Minibinder mutations against a cyanobacterial arrestin-like protein

The target was an arrestin-like N-terminal domain-containing protein from Cyanophyceae, possibly a single domain of it. Its site consisted mostly of loops, with a few strand residues, and mixed hydrophobic side chains with polar and charged ones.

Target sequence: MIRFYFDADVDSLEVSSDLTGSCTWIPDGKNKENSLTLTIGWRTEGRGSIDSEIIYETELIQSETTYFKCKIPVAGPISYDGKLLRIIWEIVVSRRKWLGKDTLKTQIVRVIPQQKR

Starting minibinder, 89 residues: DDDDKVYRFEIEYYDKNGLRAYLDFDMYIKDDDDDEYETYLDIGLEFIDDDDEIEVEKYRIDLTDEDDINDVIDDYIEEEVEIFEKYLN

In the starting model, the binder's first two strands covered target Trp42, Val74 to Ile78, Leu84 and Leu85. Its helix lay against target Tyr80, while its third strand and a loop met the target's tail around Pro113. All structures and effects described here were computed, and none was confirmed by experiment. Each mutant was made from, and compared with, the best design up to that point, called the parent sequence.

The first mutant was M27Q+E38D+N70D. Binder Met27, in the second strand, had rested on target Pro77 and Ile78, while Glu38 had no lasting contact. Asn70, in the helix, had touched target Tyr80 and hydrogen-bonded to the backbone of Asp81. The mutant ranked far worse. It could not be placed reliably on the target, so the loss could not be traced to any one mutation.

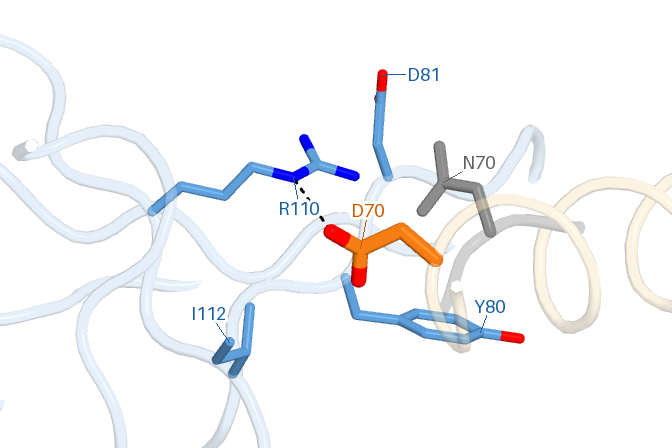
N70D near target Tyr80, Asp81 and Arg110, with the old side chain gray, the new one orange and target residues blue. Here and below, any dashes link polar atoms that lie close in one sampled model; a bond that most other predictions lack is treated as absent in the text.

I29V+D35G shortened binder Ile29, a second-strand residue lying against target Val74 and Ala75, and replaced Asp35, which had a backbone hydrogen bond with target Gln114. Predicted affinity rose, and both mutations were carried forward. Val29 kept the same partners, Gly35 made no stable contact, and binder Glu10 gained a backbone hydrogen bond with target Ser49. Valine seemed sufficient for this small hydrophobic patch, though the gain could have come from either mutation.

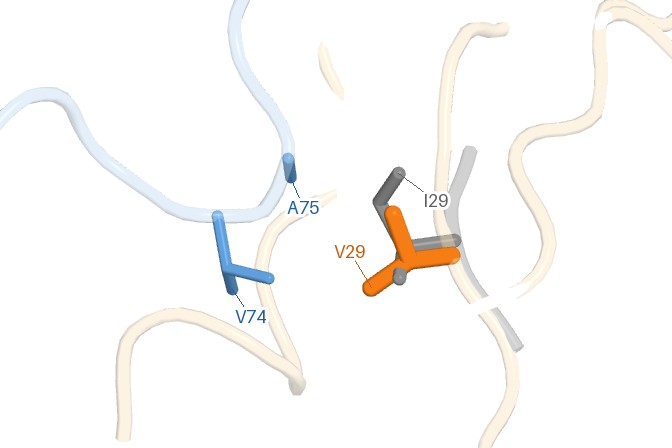
I29V beside target Val74 and Ala75.

Next came D67Q+E85Q. Binder Asp67, in a loop, had a backbone hydrogen bond with target Arg110, and Glu85, in the helix, formed a salt bridge with target Lys83. The ranking hardly moved, and the parent sequence was kept. Gln67 preserved the backbone bond and added a hydrogen bond to target Gln115, while Gln85 still touched Lys83 without the charge pairing. Either these polar contacts mattered little, or the gain and loss offset each other.

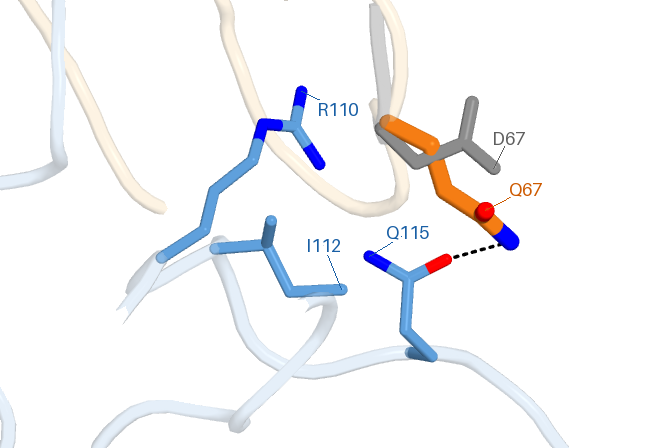
D67Q with target Arg110, Ile112 and Gln115.

Y7V altered the first strand, where binder Tyr7 lay against target Trp42, Ala75, Gly76 and Pro77 and hydrogen-bonded to the Gly76 backbone. The mutation was expected to reduce affinity and was dropped. Valine reached only Ala75 and Pro77. Tyrosine probably suited this spot because its ring extended to the tryptophan and its hydroxyl could satisfy a backbone polar group.

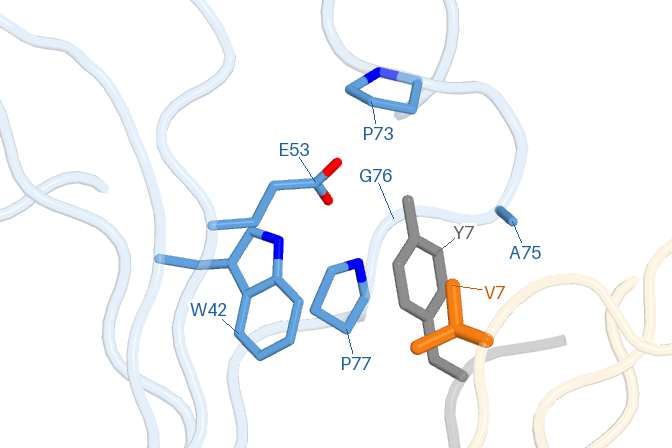
Y7V among target Trp42, Ala75, Gly76 and Pro77.

V29E put an acid in place of the binder valine that touched target Val74 and Ala75. Predicted affinity fell sharply, so valine stayed. Glu29 found no steady partner, and the binder shifted on the target. Some new packing appeared elsewhere, but binder Tyr7 lost its hold on target Trp42 and Gly76. Since both isoleucine and valine had fitted here, the likely problem was the cost of holding a charge against a nonpolar patch.

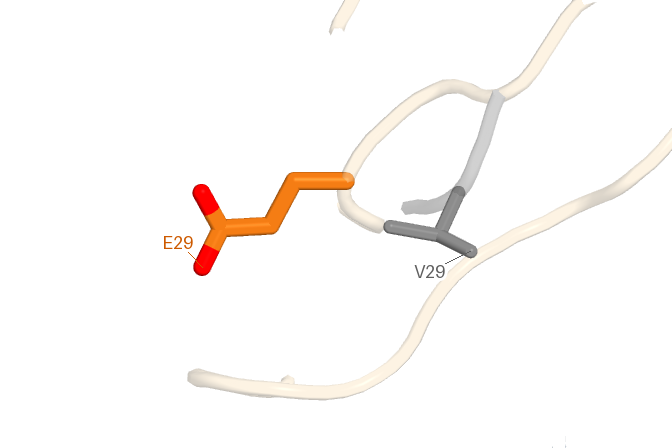
V29E, with the earlier binder superimposed on the mutant's pose.

In L63V+D65Q+V81P, two loop mutations accompanied one in the helix. Binder Leu63 had grazed target Pro113, Asp65 had hydrogen-bonded to the backbones of target Gln114 and Lys116, and Val81 had leaned on target Lys83 and Leu84. This combination ranked far worse and was discarded. No dependable bound arrangement emerged. Proline lacks the amide hydrogen that a helix uses, which made V81P a plausible cause, but it was not tested alone.

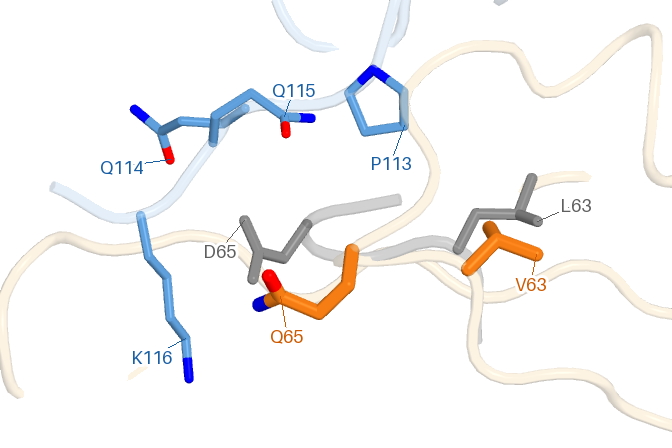
D65Q and L63V, overlaid on the parent's pose, near target Pro113 to Lys116.

L63F+I77W brought aromatic rings to binder Leu63 and Ile77, which had made only glancing contact with target Pro113 and Tyr80, respectively. The pair was expected to hurt badly, and the parent sequence stood. The prediction left the binder's placement uncertain. The larger rings may have crowded the binder's own fold, although the contacts could not establish this.

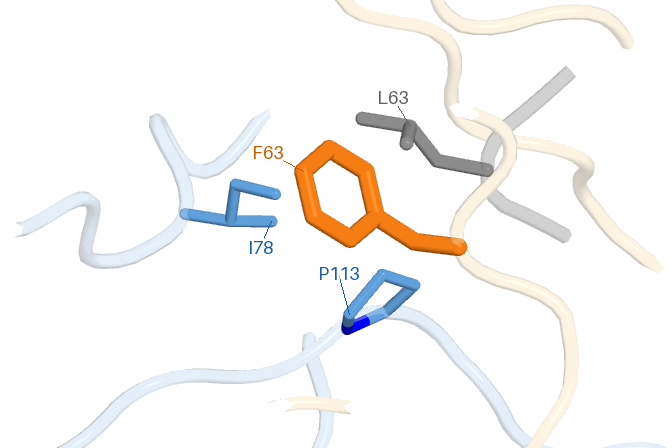
L63F near target Ile78 and Pro113.

Y37V+I69V trimmed two binder side chains. Tyr37, in the third strand, had touched target Val74 and shared a backbone hydrogen bond with Gln114, and Ile69, in the helix, had sat on target Ile78 and Pro113. Predicted affinity was essentially unchanged, and neither mutation was retained. Both valines preserved the packing, though the Gln114 bond disappeared and binder Ile11 lost touch with target Leu84. Smaller hydrophobic residues appeared adequate at both positions.

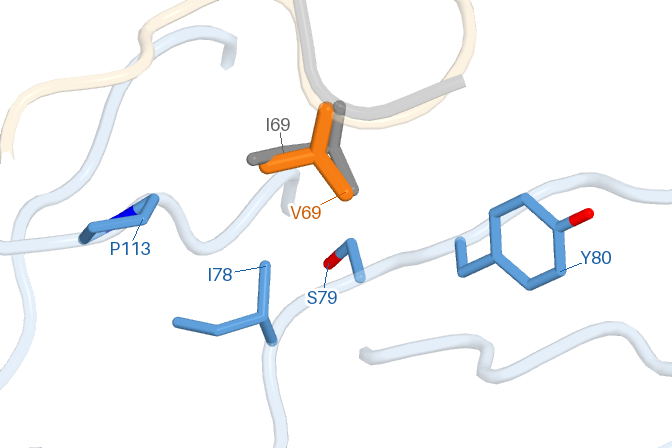
I69V with target Ile78, Tyr80 and Pro113.

E10I changed binder Glu10, in the first strand, whose contacts with target Ser49 were backbone hydrogen bonds. The mutant ranked better and became the parent sequence. Ile10 kept the backbone-to-backbone bond, while binder Thr39 picked up packing against target Ile78 and binder Glu85 against target Lys83. Beta-branched residues favor strands, so isoleucine may have steadied the segment that paired with the target, without needing a new contact of its own.

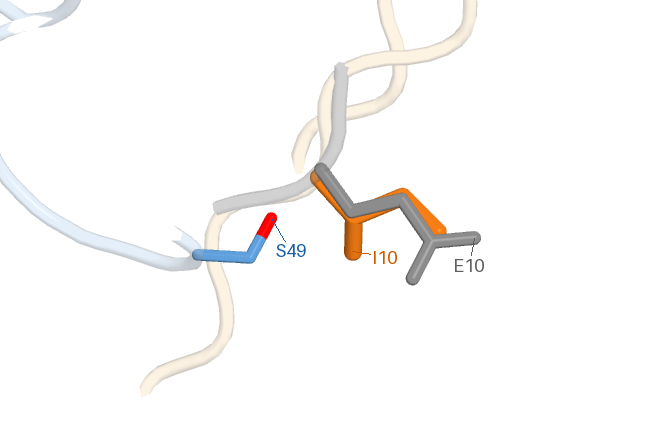
E10I beside target Ser49.

N70R replaced the helix asparagine that touched target Tyr80 and Asp81 and hydrogen-bonded to the Asp81 backbone. A large fall in predicted affinity followed, and Asn70 was kept. Arginine still contacted both residues, but it lost the hydrogen bond and formed no salt bridge with Asp81. The position seemed to call for a short polar group at the distance needed to meet the backbone, which an opposite charge did not replace.

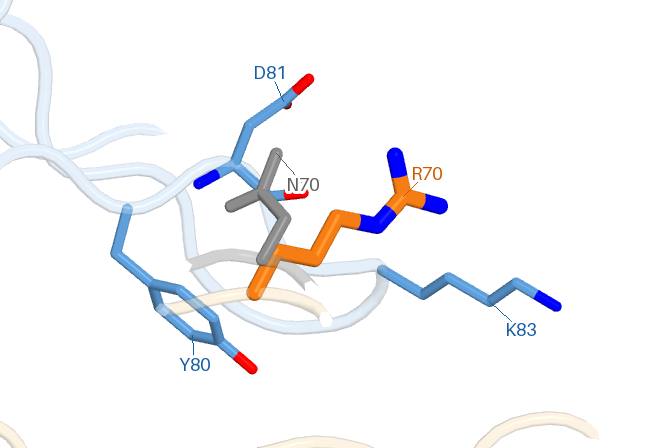
N70R near target Tyr80, Asp81 and Lys83.

M27Q was then made alone, at the binder methionine covering target Pro77 and Ile78. It ranked about level with the parent sequence and was not adopted. Glutamine held both contacts and added a hydrogen bond to the Ile78 backbone. That bond may only have repaid the cost of taking an amide out of water.

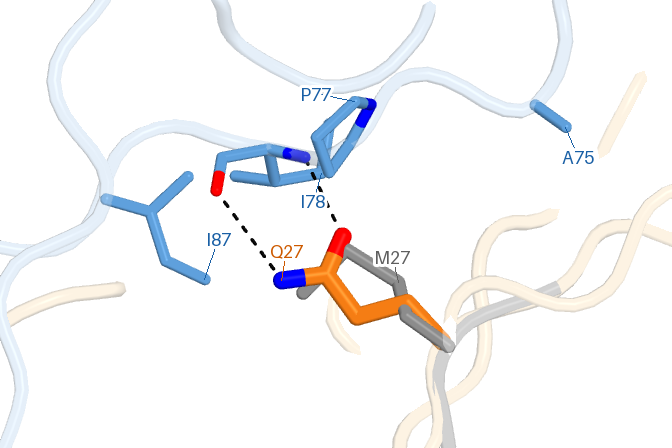
M27Q with target Ala75, Pro77, Ile78 and Ile87.

Y14E+L23I+D52K affected the binder's first, second and fourth strands. Leu23 had rested against target Leu84, whereas Tyr14 and Asp52 had no consistent target contact. Together the mutations were expected to enhance affinity, and all three entered the parent sequence. Glu14 formed a salt bridge with target Arg47, and neither Ile23 nor Lys52 engaged the target steadily. Along the first strand, binder Glu12 now paired backbones with Arg47, Ile11 reached target Leu85 and Tyr13 met target Leu84. Some contacts were lost, including the backbone bond between binder Asp65 and target Gln114. Better anchoring at Arg47 was a reasonable explanation, but no mutant isolated Y14E.

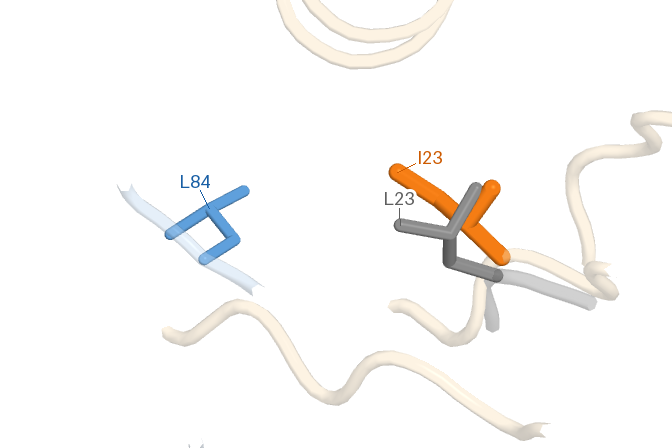
L23I beside target Leu84.

D3E+I11A lengthened binder Asp3, which had only brushed target Val74, and shortened Ile11, which lay on target Leu84 and Leu85. Predicted affinity fell steeply, and the mutant was set aside. Glu3 had no regular contact, Ala11 reached only Leu84, and binder Asp1 lost its links to target Ser16 and Lys71. Reduced cover over the two leucines probably contributed, though the changes at the binder's N-terminus could also have mattered.

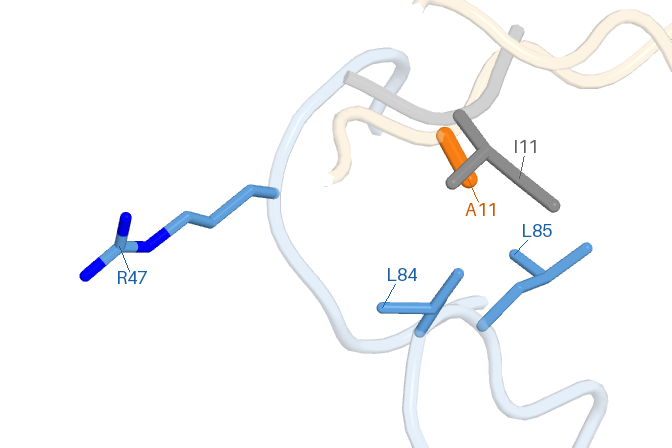
I11A with target Arg47, Leu84 and Leu85.

E38D+D65E+N70D followed. In this parent sequence, binder Glu38 formed a salt bridge with target Lys116, Asp65 lightly touched the same lysine, and Asn70 still met target Tyr80 and Asp81. The set was expected neither to help nor to hurt, and it was not carried forward. Asp38 kept the salt bridge, and Glu65 settled against Lys116. Asp70 retained the hydrogen bond to the Asp81 backbone that arginine had lost. Its charge sat close to that of Asp81, a repulsion perhaps balanced by a new salt bridge with target Arg110.

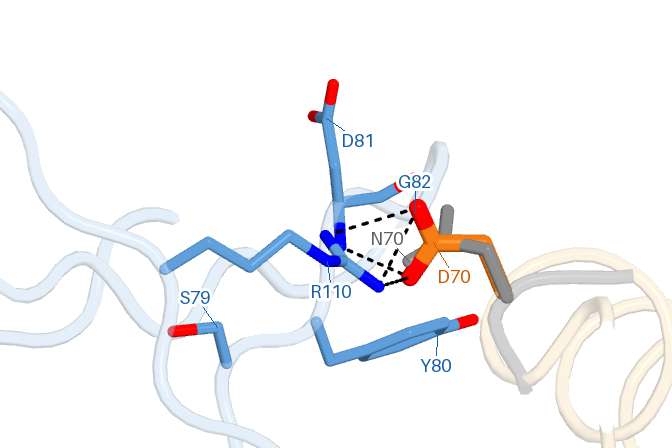
N70D among target Tyr80, Asp81, Gly82 and Arg110.

Y13F+L63D+I77L changed binder Tyr13, which lay on target Leu84, and two binder residues at the fringe of the interface: Leu63 near target Pro113, and Ile77 near target Tyr80 and Leu84. The result ranked far worse, leaving the parent sequence in place. The model gave no trustworthy placement for the binder. Every mutant that altered Leu63 had behaved this way, hinting at a role in the binder's fold, but each also carried a helix mutation.

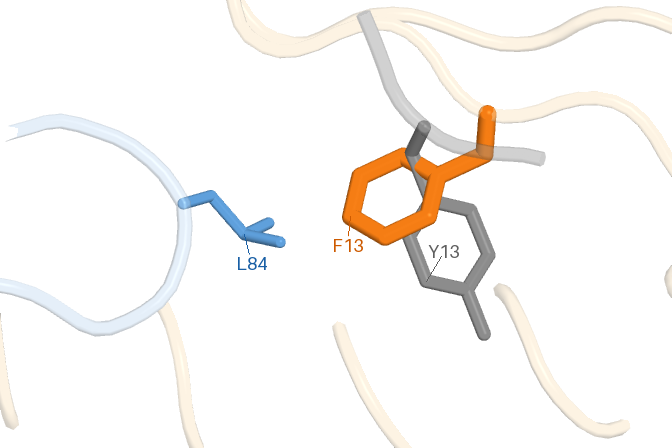
Y13F, overlaid on the parent's pose, beside target Leu84.

M27Q was made again on the current parent sequence, where binder Met27 still covered target Pro77 and Ile78. Predicted affinity held roughly steady, and methionine remained. Glutamine again kept the packing and bonded to the Ile78 backbone. Thus M27Q, E38D and N70D were all tolerated in later mutants, suggesting that their poor showing together depended on the combination or on the starting background.

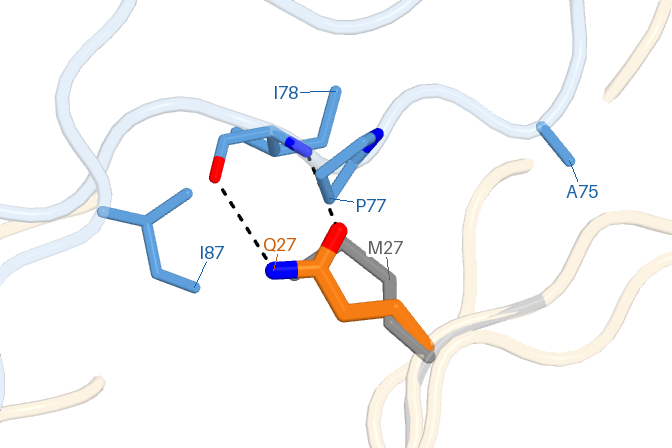
M27Q near target Pro77 and Ile78.

The best design carried E10I+Y14E+L23I+I29V+D35G+D52K. It ranked far better than the starting minibinder, and its interface was predicted with confidence.

Final sequence: DDDDKVYRFIIEYEDKNGLRAYIDFDMYVKDDDDGEYETYLDIGLEFIDDDKEIEVEKYRIDLTDEDDINDVIDDYIEEEVEIFEKYLN

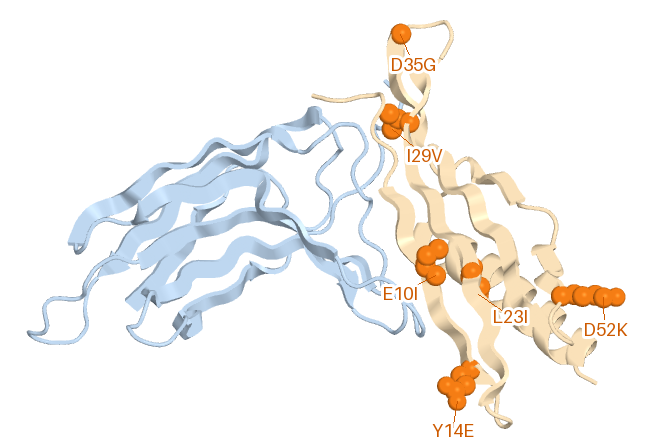
The whole final complex, with the target pale blue, the binder pale orange and side chains that differ from the start as orange spheres.

Overall, the predictions favored a hydrophobic sheet face with polar anchors at its edge. On the binder, that meant tyrosine at position 7 to reach target Trp42 and Gly76, a compact nonpolar residue at 29 against target Val74 and Ala75, and probably a bulky hydrophobic residue at 11 over target Leu84 and Leu85. Binder Phe9 and Phe25 also covered much of the site but were never varied. The better designs paired the first strand's backbone with target Ser49 and then Arg47, with isoleucine preferred to glutamate at 10 and an acid at 14 as a possible further benefit. In the helix, position 70 did best with a short polar side chain able to bond to the target's Asp81 backbone.

Glutamine at binder position 27 and valine at 37 and 69 were tolerated without predicted gain. The clearest things to avoid were an acid at 29, arginine at 70 and a small side chain at 7. On the weaker evidence of combined mutations, the predictions also disfavored alanine at 11, proline in the helix, and replacement of Leu63 or Ile77, even though those two hardly contacted the target.